# Side-chain substitutions in a nanobody against a bleomycin resistance protein

Target, a bacterial bleomycin resistance protein: MSESILSTAIPQLPSGDIRITAAFFADGLGFEIAAVYAEQRFLIVRRGGAEVHFWQTDTAEDARHYGAASSCYIRVRGIDLLHAEFLRRGVQCRQAPLTQPWGMREMQVDDPYGNAIRFGEDPG

Starting nanobody, numbered sequentially along the chain: QVQLVESGGGLAKPGGSLRLSCVATGTSLRLSTVGWYRQAPGKDRELVAEIVLGVELNYADSVKGRFTISRDDAKNAVYLQMSDLKSEDTAVYYCNIRRYTFRGNIVEVYDYWGQGTRVTVSS

Structure prediction before any mutation:
């Protein structure tokens, strides 16, 4: 072993109740629940190549406070299809897919604790 | 319209076994946390065993190795197999289903409880 090799960074976001977050990501956003560590108050969800971790705060109010300043960005292919899926599942998108001036097509979903879950697609 | 019907309680001797069943109607177990709680006279209701969102099993220390929780999603049922029963296991046992539903991006939590089934362990 002659060098260290970094890989994909993984977002770690606040949750006021990891069971609530798990239900939202699984049923609302189509993620799989990879692990629930109830004693450690930690959650792992996955969908395709995307993985997101959640740590549970002492109170829901703390999670909303921290979540208001927290975000992650997930690259996606087929963002309009994903948006249609989220609508069918009953999820509200803060920002429906829009092509930004810099060329990326993006949308945002706020999770139950205010974390900004952003999705972006490079159209070409 | 959610109903939980518990069964399987009764009288047992120390070292004996009982199997509790809880059948749910009006809801599904999908994306639910299901569990068994018990309450002895003069005490607070306490968790006995649960299955968190179908992923993680938790047991009270006092029942580890003796009790097993399971679920059958096709039958909409939750079970508690009790073995090596002890007098301190005497209590009313309650089935709980915690269901998560959406209102926009707000997740609403609904707890549903059965009527309870009495377990008595006496020498």

All structures and binding outcomes described here are computational predictions, and none has been measured.

## G104A/N105V

The double substitution G104A/N105V in CDR3 reduced predicted binding relative to the starting design, the initial reference. The nanobody's Asn105 had rested against target Phe24 and Gln92 and formed hydrogen bonds to the backbone of target Gln92 and Asp110. Valine, which has no polar side-chain group, retained only the packing against Gln92, while Ala104 merely grazed target Gly90. A salt bridge from nanobody Glu50 to target Arg19 also disappeared. The loss could not be assigned to either substitution alone.

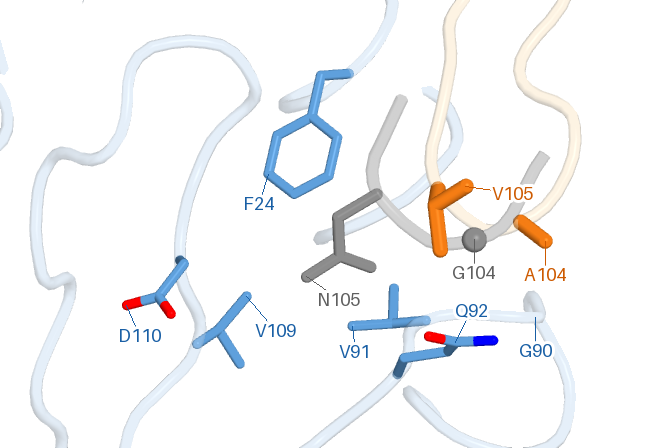
G104A/N105V near target Phe24, Gly90, Gln92 and Asp110, with old side chains in gray, new ones in orange and target residues in blue. These views use one predicted model apiece and draw its polar contacts as dashes; the text counts only contacts that most of the models share.

## E56V

The CDR2 mutant E56V underperformed the reference in silico. Glu56 had lain along target Val36, Tyr37 and Ala38, where a strand runs into a loop, and had hydrogen-bonded to the Ala38 backbone. The mutant could not be placed reliably on the target. A plausible cause was that the short, nonpolar valine offered no side-chain acceptor for a backbone amide.

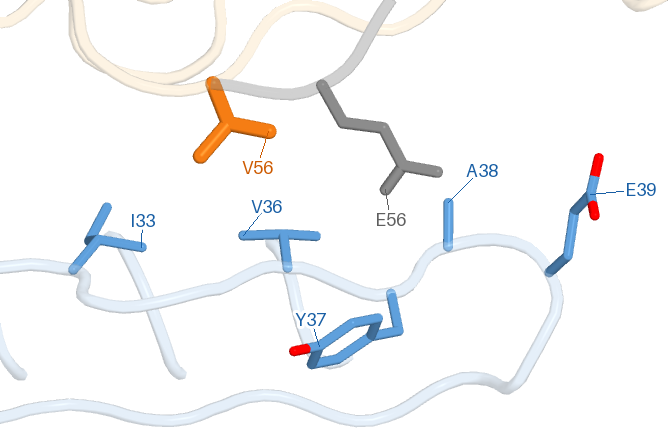
E56V beside target Val36, Tyr37 and Ala38.

## R30K/L31I

Predicted binding fell with R30K/L31I in CDR1. Both original residues had engaged Asp27 on a target helix, Arg30 through a salt bridge and Leu31 through packing. Lysine keeps the charge but lacks arginine's flat guanidinium group, and isoleucine moves the branch closer to the backbone. Either difference could have mattered, but the modelled complex was too uncertain to show which.

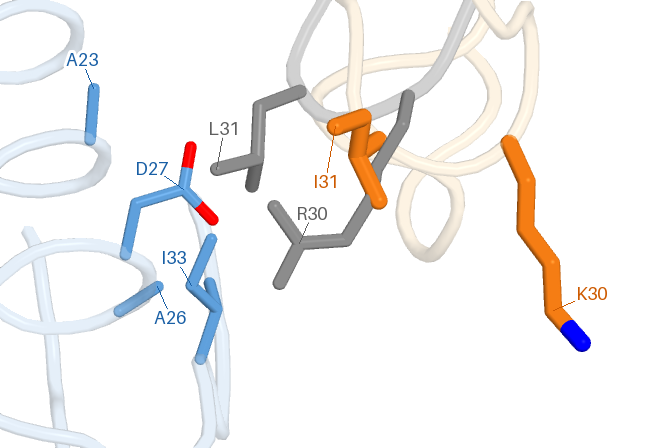
R30K/L31I with target Ala23, Ala26, Asp27 and Ile33.

## E56D/N105L

With E56D/N105L, in CDR2 and CDR3, predicted binding was essentially unchanged, and the reference was retained. Asp56 preserved the hydrogen bond to the target Ala38 backbone and the contact with Val36, but no longer packed against Tyr37 or Ala38. Leu105 gave up the asparagine's hydrogen bonds and only brushed target Gln92 and Pro112. New packing by nanobody Leu31, Val52 and Leu53 may have offset these losses. Taken with E56V, the result suggested that the carboxylate at position 56 mattered more than its reach.

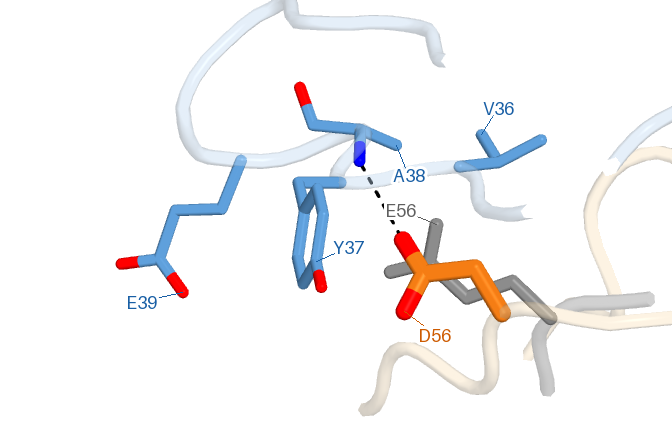
E56D beside target Val36, Tyr37, Ala38 and Glu39.

## V109M

Replacing the nanobody's CDR3 residue Val109 with methionine, V109M, lowered predicted binding. The valine had packed against Ile20 on the target helix, and no dependable binding mode emerged for the mutant. Methionine is also hydrophobic, so its greater length and flexibility may have suited this contact less well than a compact, branched side chain.

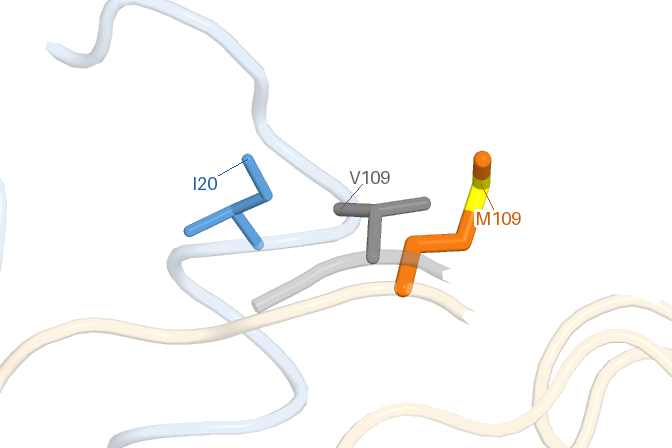
V109M next to target Ile20.

## R98E

The charge reversal R98E in CDR3 left predicted binding about the same and was not carried forward. Arg98 had made no consistent target contact, whereas Glu98 formed a salt bridge with target Arg19. Elsewhere, nanobody Phe102 gained target Arg89 and Gly90 but left Ala23, and nanobody Tyr100 lost its contact with target Ile20. The ion pair may have been offset by this repacking, or by the cost of stripping water from charged groups.

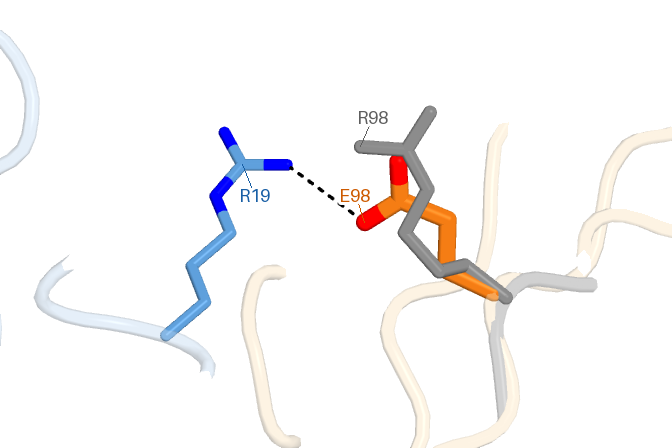
R98E next to target Arg19.

## L53A

L53A, in CDR2, underperformed in silico. Leu53 had packed against both Arg19 on the target helix and Ile33 on a target strand. Alanine's methyl group was probably too short to span these surfaces, although the mutant's placement was too doubtful for its contacts to be read.

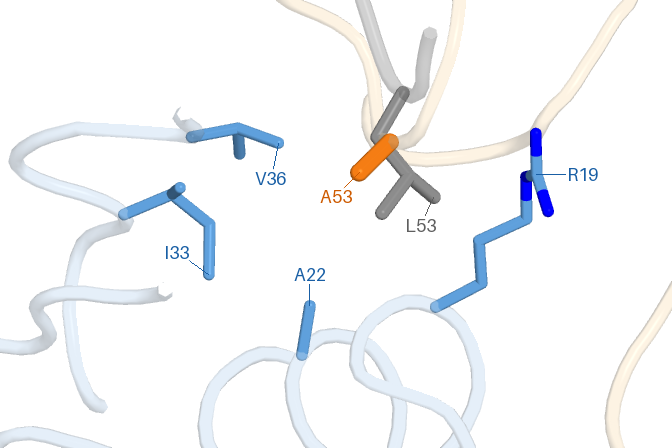
L53A among target Arg19, Ala22, Ile33 and Val36.

## N105S

The CDR3 substitution N105S improved predicted binding, and this mutant became the reference. Serine lost the asparagine's hydrogen bonds and made only glancing contact with target Phe24, Gln92 and Pro112, so its own contacts did not explain the gain. Nanobody Phe102 now reached target Gly90 and Val91, and nanobody Val107 took over packing against target Ala23 from Tyr100 and Phe102. The Glu50 salt bridge to target Arg19 was lost. A smaller residue may have let the loop settle differently, but similar shifts had accompanied G104A/N105V without benefit.

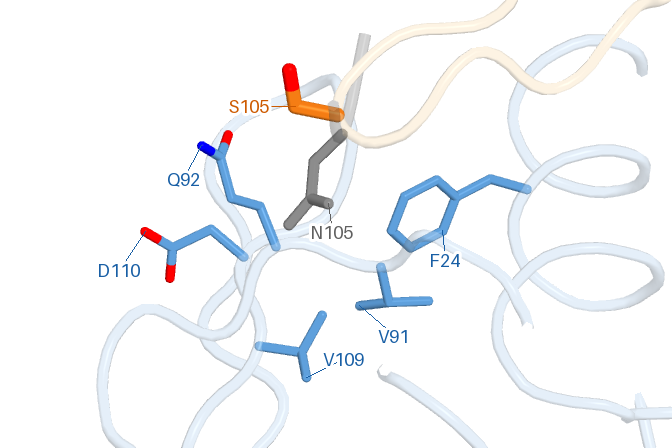
N105S near target Phe24, Val91, Gln92 and Asp110.

## G104N

Introduced next to Ser105, G104N outperformed the reference in silico and replaced it. Gly104 had only skimmed target Phe24 and Gly90, whereas Asn104 made a main-chain hydrogen bond with the Gly90 backbone. Nanobody Ser105 also bonded to the backbones of Gly90 and Gln92 and packed against Gln92. Because the new bond at position 104 did not use the side chain, asparagine probably acted indirectly, by favoring a CDR3 conformation that paired with the target loop.

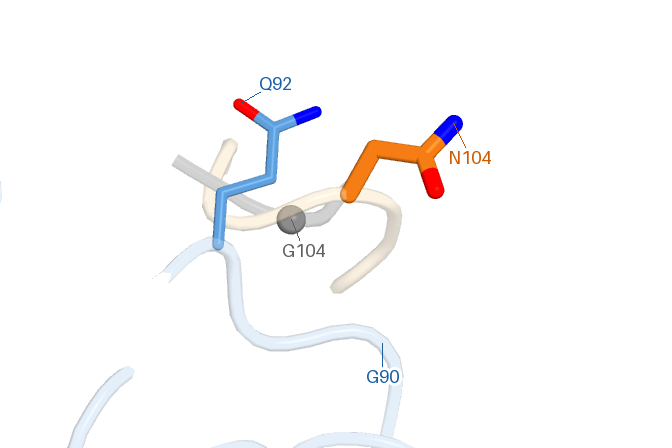
G104N beside target Gly90 and Gln92.

## R30F/N104H

Combining R30F in CDR1 with N104H in CDR3 reduced predicted binding. His104 maintained the main-chain hydrogen bond to target Gly90, but Phe30 scarcely reached target Asp27, with which arginine had formed a salt bridge. Leaving that carboxylate without its partner was the more evident explanation, though a cost from histidine could not be excluded.

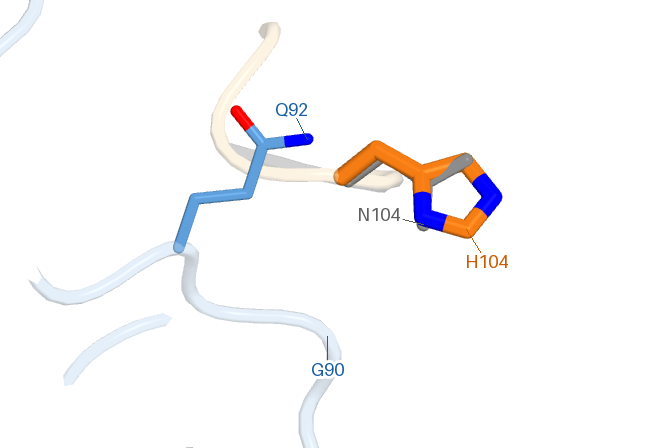
N104H beside target Gly90 and Gln92.

## T33V/S105N

Predicted binding improved with T33V/S105N, which became the reference and retained Asn104. In CDR1, Thr33 had been in marginal contact with target Arg19. Valine, similar in shape but with a methyl in place of the hydroxyl, packed against that residue, presumably along its aliphatic stem. In CDR3, the restored Asn105 kept serine's hydrogen bonds to the target Gly90 and Gln92 backbones and added packing against Val91.

The gain came even though Asn104 lost its bond to Gly90 and nanobody Arg98 lay close to the like-charged target Arg19. Neither substitution was isolated, so the result did not establish that asparagine had become preferable to serine.

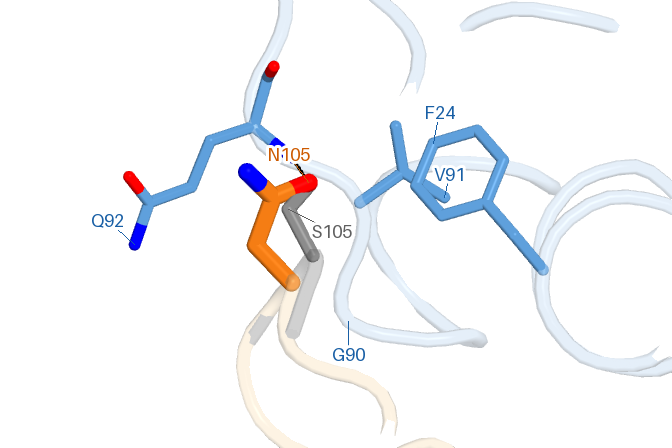
S105N with target Phe24, Gly90, Val91 and Gln92.

## Y100L

The CDR3 mutant Y100L showed reduced predicted binding. Leucine kept tyrosine's contacts with target Arg19 and Ile20 and added Ala23, while nanobody Val55 lost its packing against target Ile33. These changes did not clearly explain the decline. A broad aromatic ring may have covered the helix better, particularly beside an arginine, whose positive charge can interact favorably with a ring face.

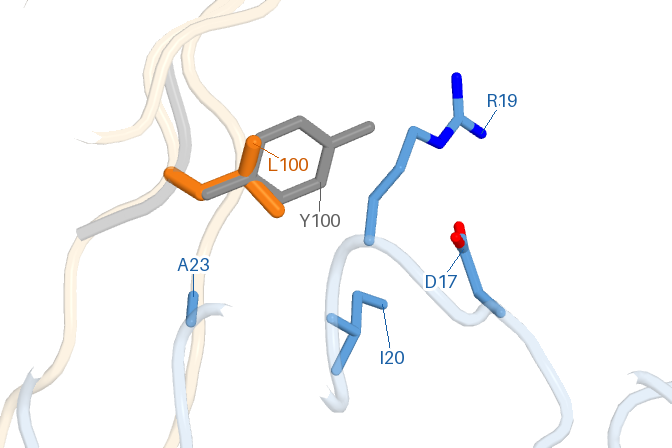
Y100L with target Asp17, Arg19, Ile20 and Ala23.

## N105Y

N105Y underperformed the reference in silico. Tyrosine packed against target Gly90 and Gln92, but the hydrogen bonds to both backbones were lost, along with the Val91 contact. The bulky ring probably kept CDR3 from lying against the target loop as it had with asparagine or serine.

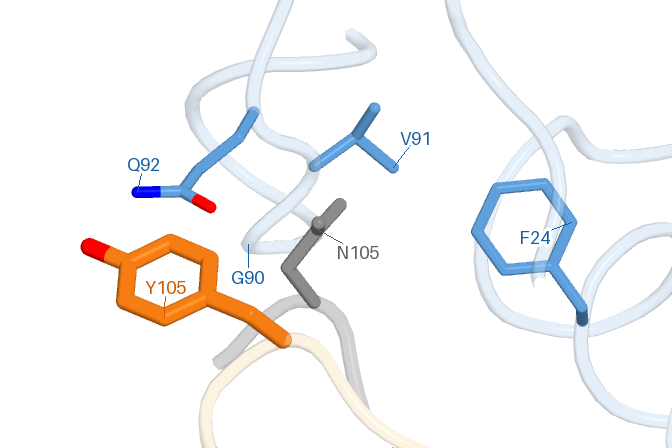
N105Y near target Phe24, Gly90, Val91 and Gln92.

## L53V

With L53V in CDR2, predicted binding dropped sharply. The modelling yielded no trustworthy arrangement to compare with leucine's packing against target Arg19 and Ile33. Valine is hydrophobic but shorter than leucine and branched nearer the backbone. Together with L53A, this suggested that the position needed leucine's reach as well as its nonpolar character.

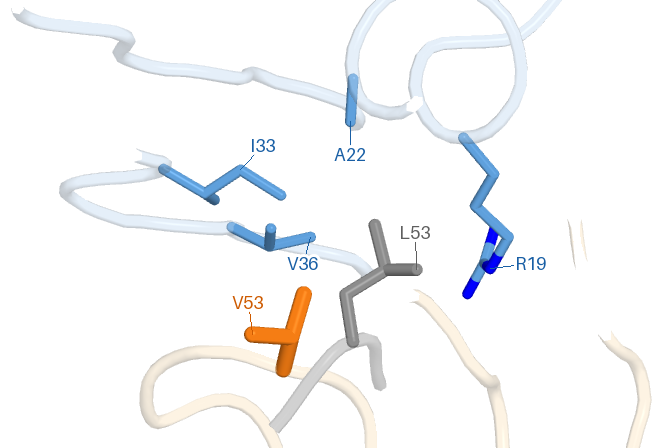
L53V among target Arg19, Ala22, Ile33 and Val36.

## L31F

Enlarging a CDR1 side chain through L31F reduced predicted binding. Leu31 had rested on target Ala23 and Asp27. Phenylalanine kept Asp27 but exchanged Ala23 for Ala26 and Ile33, and in CDR3 the main-chain hydrogen bond between Asn105 and target Gly90 disappeared. The larger ring may have shifted the nanobody enough to disturb that distant pairing.

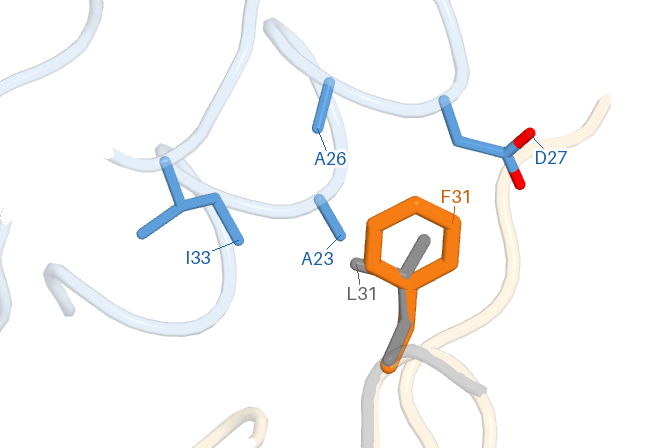
L31F with target Ala23, Ala26, Asp27 and Ile33.

## Y100K/N105H

The CDR3 double mutant Y100K/N105H underperformed by a wide margin in silico, and its position on the target remained unresolved. Lysine replaced the ring that had packed against target Arg19 and Ile20 with a positive charge, which Arg19 might have repelled. Histidine introduced a ring where Asn105 had bonded to the target Gly90 and Gln92 backbones. Either substitution, or both, could have been responsible.

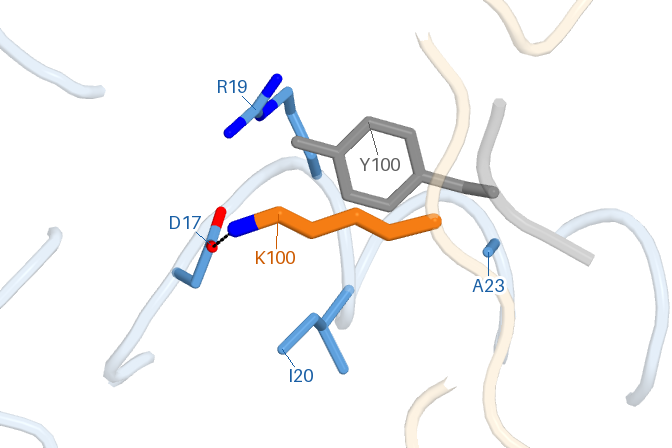
Y100K with target Asp17, Arg19, Ile20 and Ala23.

## The final design

The best design overall was the reference established by T33V/S105N: QVQLVESGGGLAKPGGSLRLSCVATGTSLRLSVVGWYRQAPGKDRELVAEIVLGVELNYADSVKGRFTISRDDAKNAVYLQMSDLKSEDTAVYYCNIRRYTFRNNIVEVYDYWGQGTRVTVSS

Because position 105 had returned to asparagine, it differed from the start only by T33V/G104N. Its predicted binding was greatly improved over the starting design, and its interface was modelled with confidence.

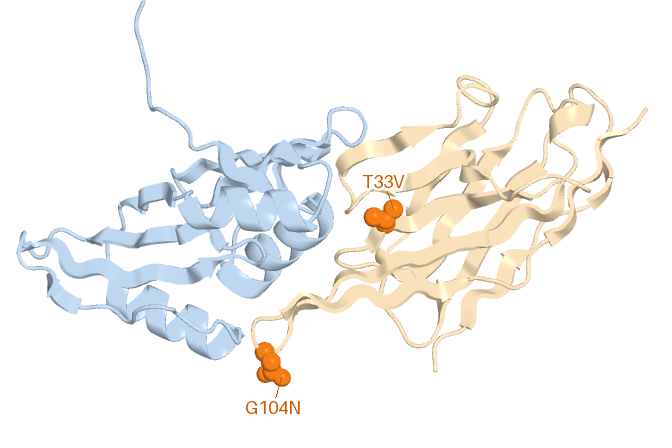
The final complex, with the target in pale blue, the nanobody in pale orange and side chains that differ from the start as orange spheres.

## What the target wants from a binder

The predictions favored well-fitted hydrophobic cover for the target's helical surface from Arg19 to Gly28 and the neighboring Ile33 and Val36. On the nanobody, Leu31, Val33, Val52, Leu53, Val55, Tyr100, Phe102 and Val107 supplied it. Among the variants tried, leucine was preferred at positions 31 and 53, tyrosine at 100 and valine at 109.

They also favored polar anchors around this patch: nanobody Arg30 for target Asp27, a carboxylate at position 56 for the target Ala38 backbone, and Asn104 followed by a small polar residue, asparagine or serine, for the target's Gly90–Gln92 loop. An added salt bridge to target Arg19 brought no predicted advantage.

The changes to avoid, on these predictions, were shortening Leu53, replacing Tyr100 with leucine, removing the acid at position 56, lengthening nanobody Val109 and placing a bulky ring at position 31 or 105. Replacing Arg30 or putting a positive charge at position 100 also looked unfavorable, although these were tried only in double mutants.